Q: What surface of the target does this binder cover?

A: It covers a patch on a polyketide cyclase/dehydrase from Bacteroidota, where lysine-rich strands and loops lie beside a nonpolar loop and one face of a helix.

Q: The target sequence is: MQNSIVLLLTLMLMSSFGSAQSNTHFSHTLETAASPEKIWQIWSDVPNWNQWDEGLKSAELKGAFALNAAGVLIPDKGPKSKFRITNLKAGHSYTFKTKLPLGALHVKRFLEVKQGRTFFTHEVWFTGVSKGIFGNALGKNYRKILPGVMGKIKTIAEH

The starting minibinder, 66 residues long, is: PNYLKIMLEYIEAGDTEGMYDYFAEEWEYYFQNNDDYDYDDDDDYSEDDLILQIAYVVALALIEAQ

In silico complex, binder last:
């Protein structure tokens, strides 16, 4: 009797515990010579997100860059969307949430300083019963372009 | 609008792109007009709002299956 089915199920479970990425949950990290404060300035300048966020026509935030602040994203294609800052550690990290039909999109951006070297990460994930559909419809492309998006931030920050 | 009837008519016609366009525009319209909408939790969707969201997701799923 072959144990191939048990081995396959075990490998699938073990890959779930690893740092696996998917179209519904992915991240990218870059190192920069720029200060963490410079990255934070670029991230918190919502009206200028379209300078680096490929596929974004414009963005606005109502009021200060703060927890529970609400804003609007207007993509090049598709419906405009509202977002809200759902987590904030000033100078370190933030998360914003965009409501989708039967679900949501979450974007977290955070800084790390390791041995005097500055790293910044963008993390994206979908939630809700629609996460599989929107992971394929939106996440697949977002995952592909994310390194280039962050490369533009790095270029802006270092000049 | 009777969103269930509209959705079924698009499905019967095989017009998945038209279905997506209609329900994506309805989603944008109603959520633009609810600028004061609470983002925390929306378990209290009306039947029409729930059907609208289902129809949007179904239209998108049908497009992706092509």

How do they meet?

A: The binder's helix 2 lies against target P79, K80 and K99 to P101, and the acidic loop after it reaches target K82, R84 and K99. Helix 3 covers target P101, L102 and the helical stretch from S130 to A137. Every structure and outcome here is computed, with nothing measured experimentally.

Q: Each round alters the incumbent, the best binder so far. What does the swap L60P do?

A: The modelled interface deteriorates sharply. In helix 3, L60 rests on target I133, F134 and A137, whereas the proline variant cannot be placed reliably. Proline probably disrupts the helix as well as removing that nonpolar contact.

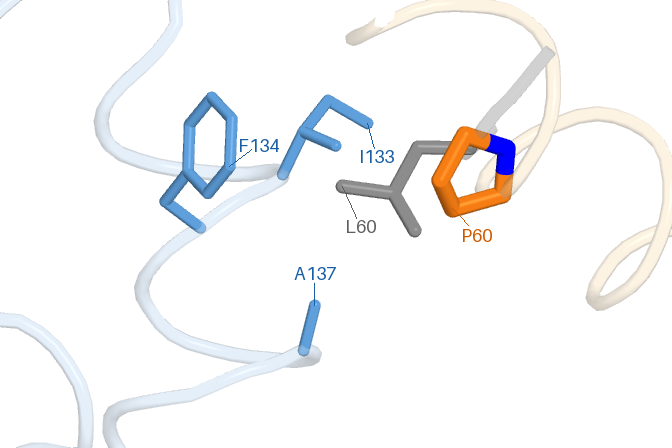
L60P is laid onto the earlier pose near target I133, F134 and A137, with the old side chain gray, the new one orange and target residues blue. Each close-up shows one of several predicted models, with close polar atoms joined by dashes; only those that persist from model to model count as bonds in the text.

Q: What about F31H, in helix 2?

A: The modelled interaction holds about level. Phenylalanine only grazes target K82, and histidine grazes K82 and K99. The binder's loop gains hydrogen bonds to target K82 but loses its salt bridge to R84, perhaps an even trade. The incumbent stays.

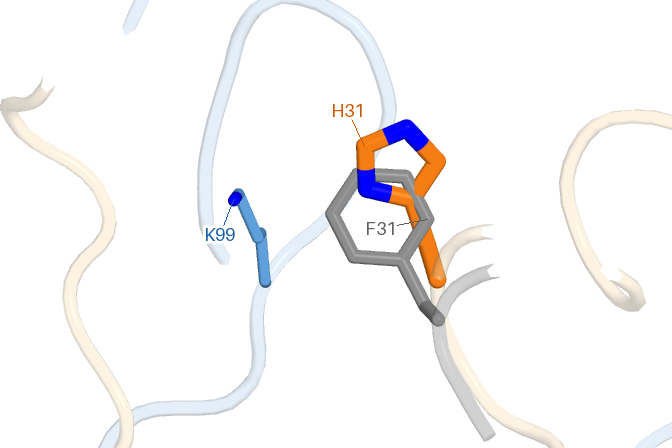
F31H is shown with target K99.

Q: And A24S, in the same helix?

A: The modelled interface is essentially unchanged, so A24 remains. Either residue merely brushes target P79, which suggests an added hydroxyl has little to act on.

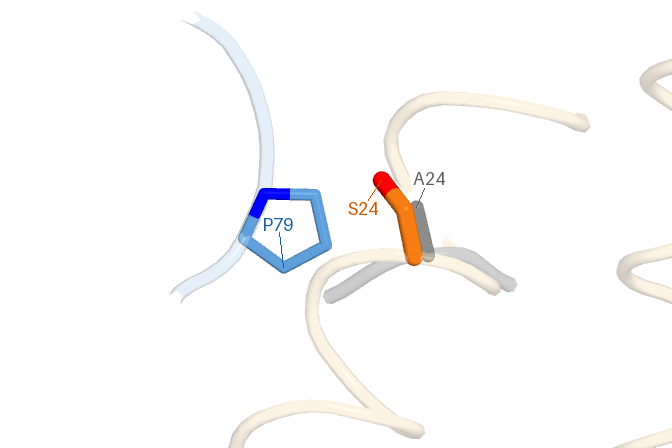
A24S appears beside target P79.

Q: How does E64L fare?

A: The modelled interface improves, making this the incumbent. In helix 3, glutamate hydrogen-bonds to target N136 and touches A137; leucine gives up the bond and lies against both. A nonpolar side chain seems to suit this largely hydrophobic target helix.

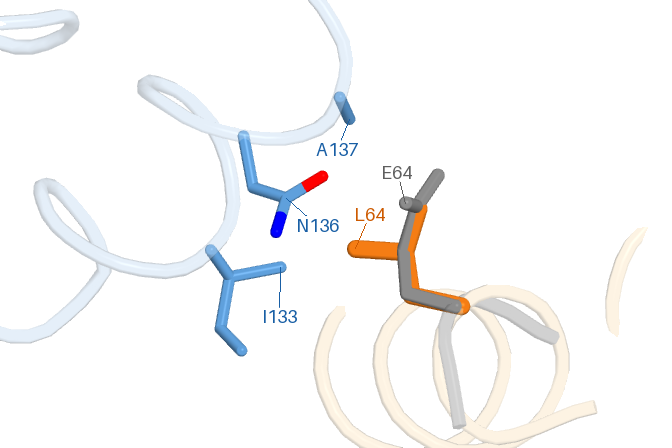
E64L is shown with target I133, N136 and A137.

Q: With L64 carried forward, what does E28K do?

A: The modelled interaction gets weaker. This helix 2 position still touches target P79 but loses its hydrogen bond to the K80 backbone, and binder Q32 and N33 lose hydrogen bonds too. A positive charge is plausibly unwelcome among the target's lysines.

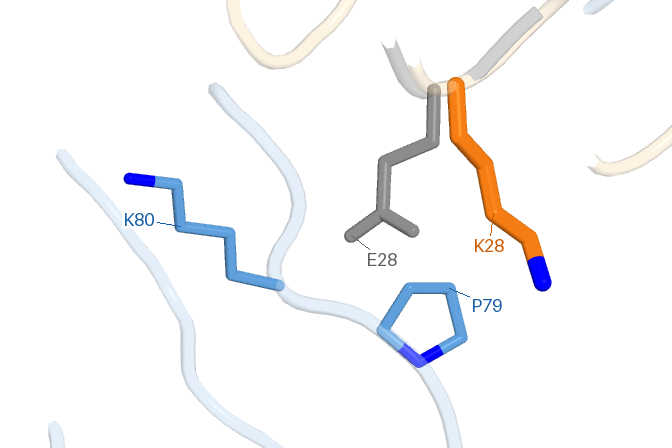
E28K appears with target P79 and K80.

Q: What happens with Q53G?

A: There is a large deterioration in the modelled interface. From helix 3, Q53 sits against target P101 and L102 and hydrogen-bonds to the L102 backbone. Glycine scarcely reaches either, and binder V57 loses contact with target S130. Glycine's flexibility may also loosen the helix.

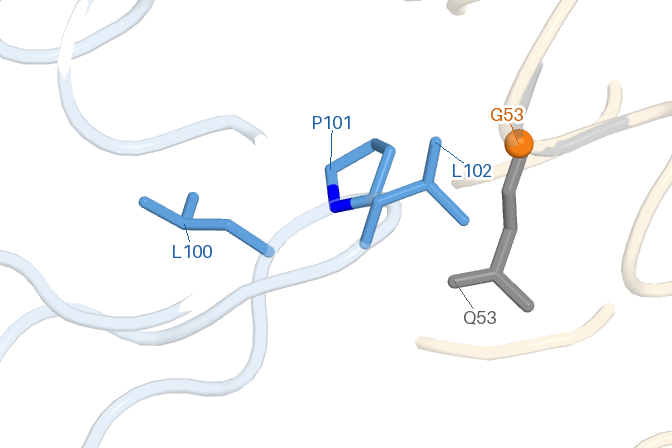
Q53G is shown with target L100, P101 and L102.

Q: And V57Y, one helical turn along?

A: The modelled interaction gets much weaker. Valine nestles among target P101, L102, S130 and I133. With tyrosine the binder shifts, and the ring meets target P79, L100, P101, F134 and L138, while binder W27 leaves target K99, L100 and P101 for P79 and K80. The ring appears too bulky for valine's niche.

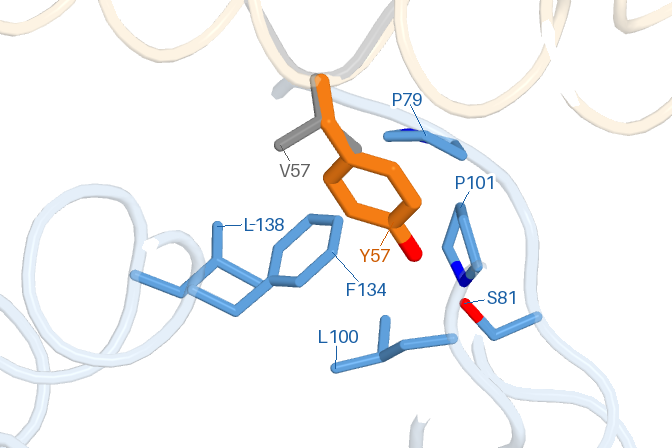
V57Y is shown with target P79, L100, P101, F134 and L138, the old binder laid onto the new pose.

Q: What comes of W27Q?

A: The modelled interface deteriorates badly. The tryptophan in helix 2 spans target K99, L100 and P101, while glutamine keeps only P101. Binder E28, Q32 and N33 also lose hydrogen bonds, so the broad ring may help seat the whole helix.

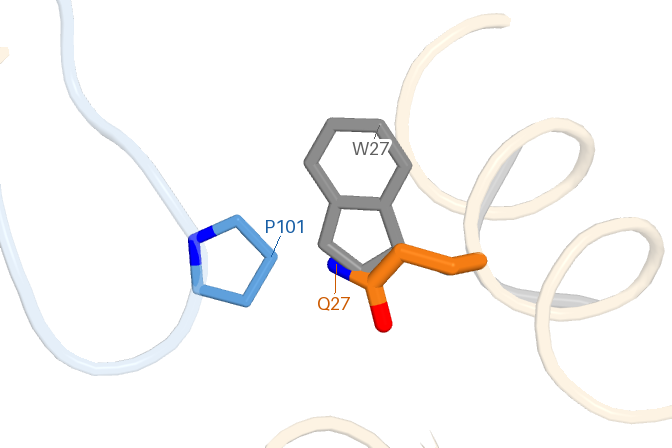
W27Q appears beside target P101, the old binder laid onto the new pose.

Q: How does the round combining I11A, W27Y and Q32D go?

A: Together they weaken the modelled interaction. Position 11, in helix 1, has no lasting target contact either way. Y27 retains only target P101, and D32 skims target K80 to K82, losing glutamine's hydrogen bond to the K82 backbone. Binder Y37 gains contacts, including target V72, apparently without compensating. This round cannot single out one swap.

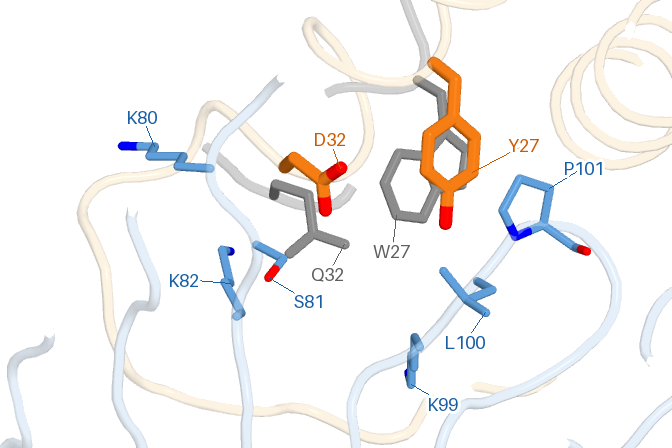
Q32D and W27Y are shown with target K80 to K82 and K99 to P101.

Q: What about Q32R, D35L and A61L together?

A: The modelled interaction becomes far weaker. R32 puts a positive charge near target K80, where glutamine fits snugly. Loop position 35 still only grazes target K82, and position 61 in helix 3 still meets target I133. Repulsion is a reasonable suspect, though the swaps are not separated.

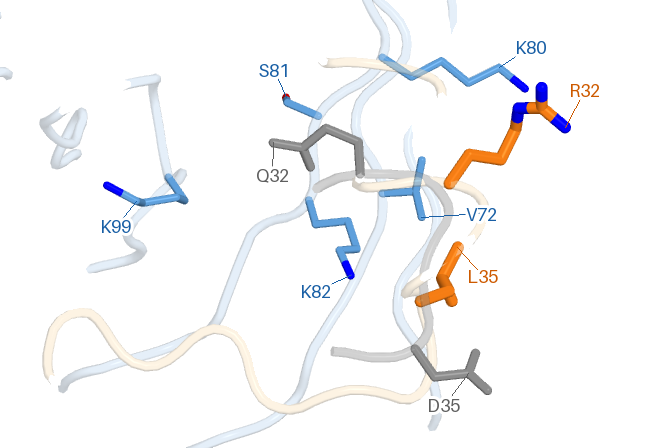
Q32R and D35L appear with target V72, K80, S81, K82 and K99.

Q: What does E28D do?

A: It makes little difference to the modelled interface, and E28 stays. Aspartate keeps the contact with target P79 but lacks the hydrogen bond to the K80 backbone. Lysine loses that same bond and does worse, so charge probably matters more here than the bond.

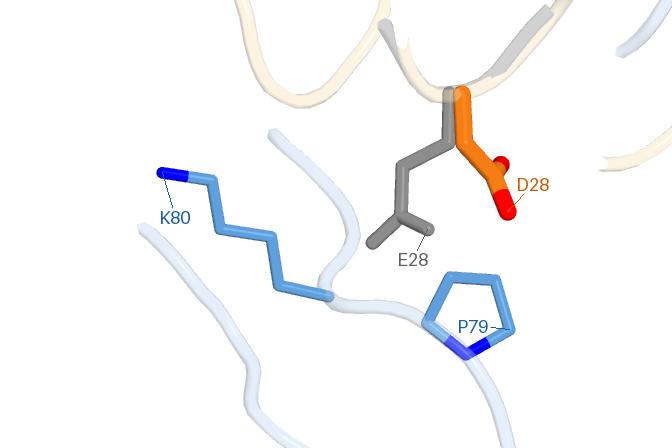
E28D is shown with target P79 and K80.

Q: And Q32Y, N33D and V57Y in one round?

A: The modelled interface deteriorates severely. Binder positions 32 and 33 lose their hold on target K80 to K82, and the pose shifts, again drawing binder W27 toward target P79. This resembles V57Y alone, which could account for the result, so it says little about the other swaps.

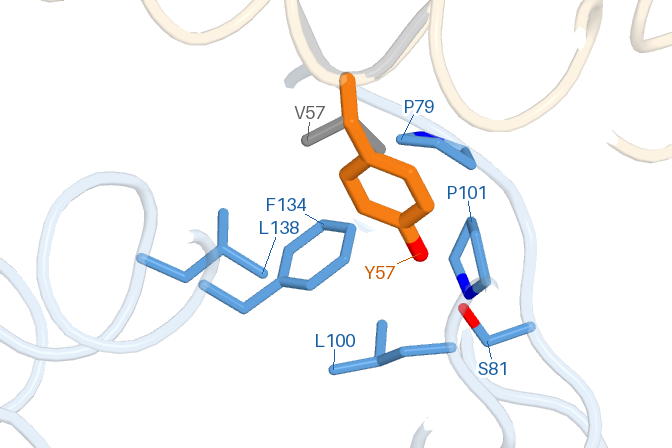
V57Y appears with target P79, L100, P101, F134 and L138, the old binder overlaid on the new pose.

Q: How does V57M compare with the incumbent?

A: Its modelled interaction is much weaker. Methionine keeps target P101, S130 and I133 but trades L102 for F134, and binder E28 lets go of target P79 and K80. Even a flexible chain may be too long here, disturbing how helix 2 sits.

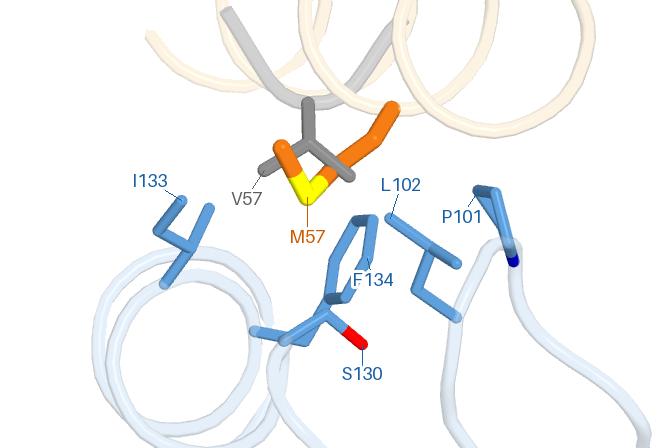
V57M is shown with target P101, L102, S130, I133 and F134.

Q: What follows from M7A, Q32F and Y39F?

A: The modelled interaction gets stronger, and all three enter the incumbent. Position 7, in helix 1, makes no steady target contact. F32 lies across target V72, K80, S81 and K82, a wider footprint than glutamine's. In the loop, Y39 meets just target K99, whereas F39 spreads over K82 to R84 and K97 to K99. Binder D41 also gains a salt bridge to target K97. The rings probably exploit the hydrocarbon stems of these charged target residues, though no swap can take sole credit.

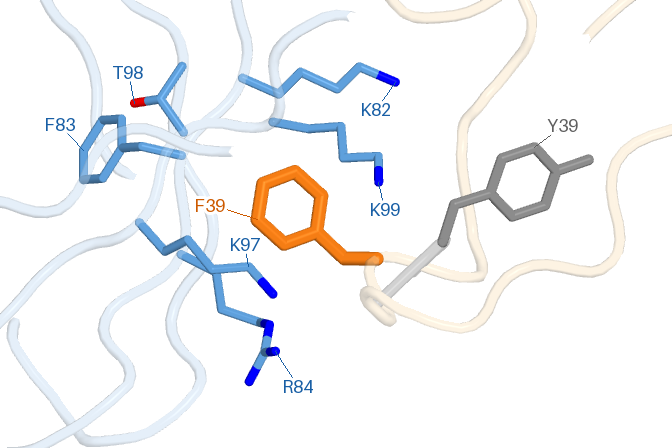
Y39F appears with target K82, F83, R84, K97, T98 and K99.

Q: On that background, what does W27Y do alone?

A: The modelled interface stays about as it is, and W27 is retained. Tyrosine touches target P101 without K99 or L100, and binder D41 loses its salt bridge. Glutamine also keeps only P101 yet fares far worse on the earlier background, so these direct contacts don't explain the difference. An aromatic ring may be what counts.

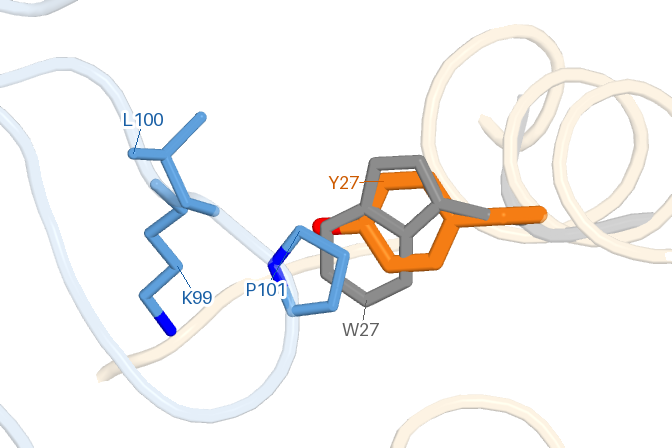
W27Y is shown with target K99, L100 and P101.

Q: What about D35G, V57L and L60A?

A: They greatly weaken the modelled interaction. G35 loses a faint contact with target K82. L57 leaves target P101 and L102 while gaining F134, and A60 keeps target F134 but no longer reaches I133 or A137. Crowding at 57 and a gap at 60 could both contribute.

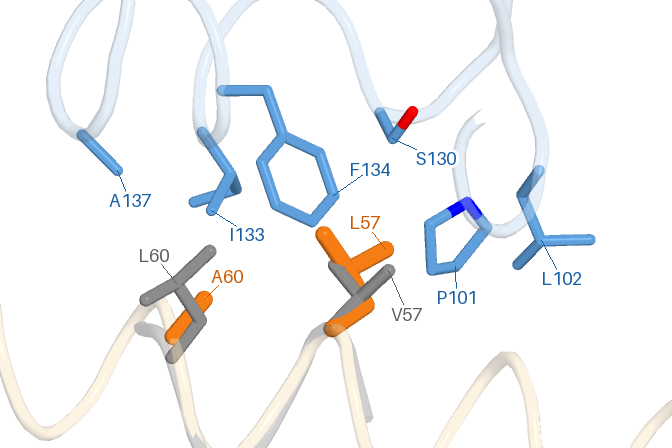
V57L and L60A appear with target P101, L102, S130, I133, F134 and A137.

Q: And F31V?

A: The modelled interface improves, and V31 joins the incumbent. Where phenylalanine only brushes target K82, valine settles against it and hydrogen-bonds to it through the binder's backbone. Binder Y37 and D38 gain contacts with target K99 as W27 loses its own. The smaller side chain may let this region sit closer.

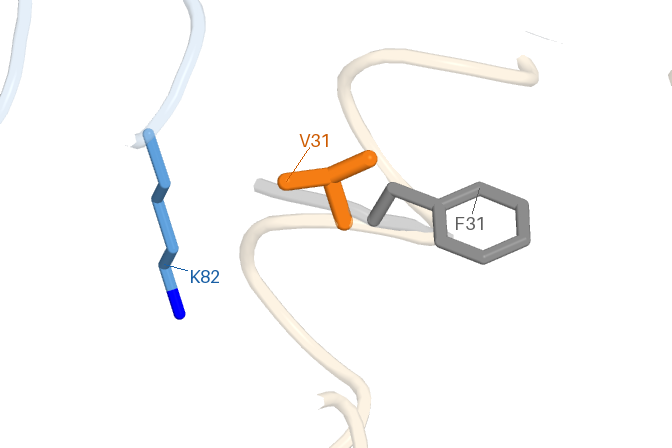
F31V is shown beside target K82.

Q: Which design comes out best overall?

A: The one carrying M7A, F31V, Q32F, Y39F and E64L. Its modelled interaction is far stronger than the starting design's, and its interface is predicted with confidence.

Its sequence is: PNYLKIALEYIEAGDTEGMYDYFAEEWEYYVFNNDDYDFDDDDDYSEDDLILQIAYVVALALILAQ

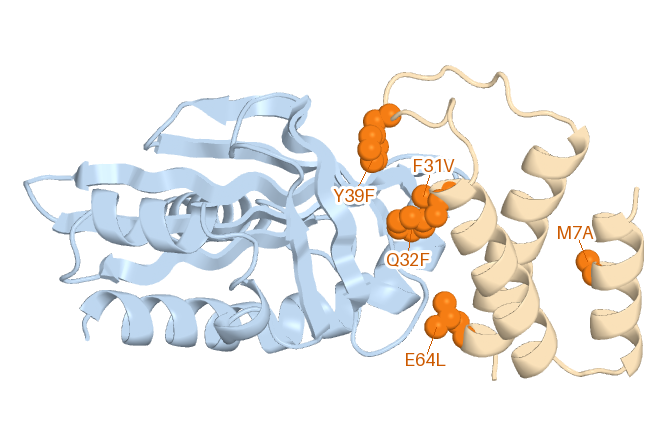
The final complex has the target in pale blue and the binder in pale orange, with side chains that differ from the start as orange spheres.

Q: What does this target want from a binder?

A: Along helix 3, the predictions favor closely fitted nonpolar side chains: compact V57 between target P101, L102, S130 and I133, with L60 and L64 along the target helix. They also favor Q53, which reaches the backbone of target L102.

In helix 2 and the loop, they favor an aromatic ring at 27 over target P101, an acidic residue at 28 near target K80, and valine at 31 against target K82. Phenylalanines at 32 and 39 cover the target's strands, although their benefit is seen only jointly and alongside M7A.

The predictions argue against enlarging binder position 57, and against proline at 60, glycine at 53 or glutamine at 27. They also disfavor positive charge near target K80, at binder position 28 and probably at 32.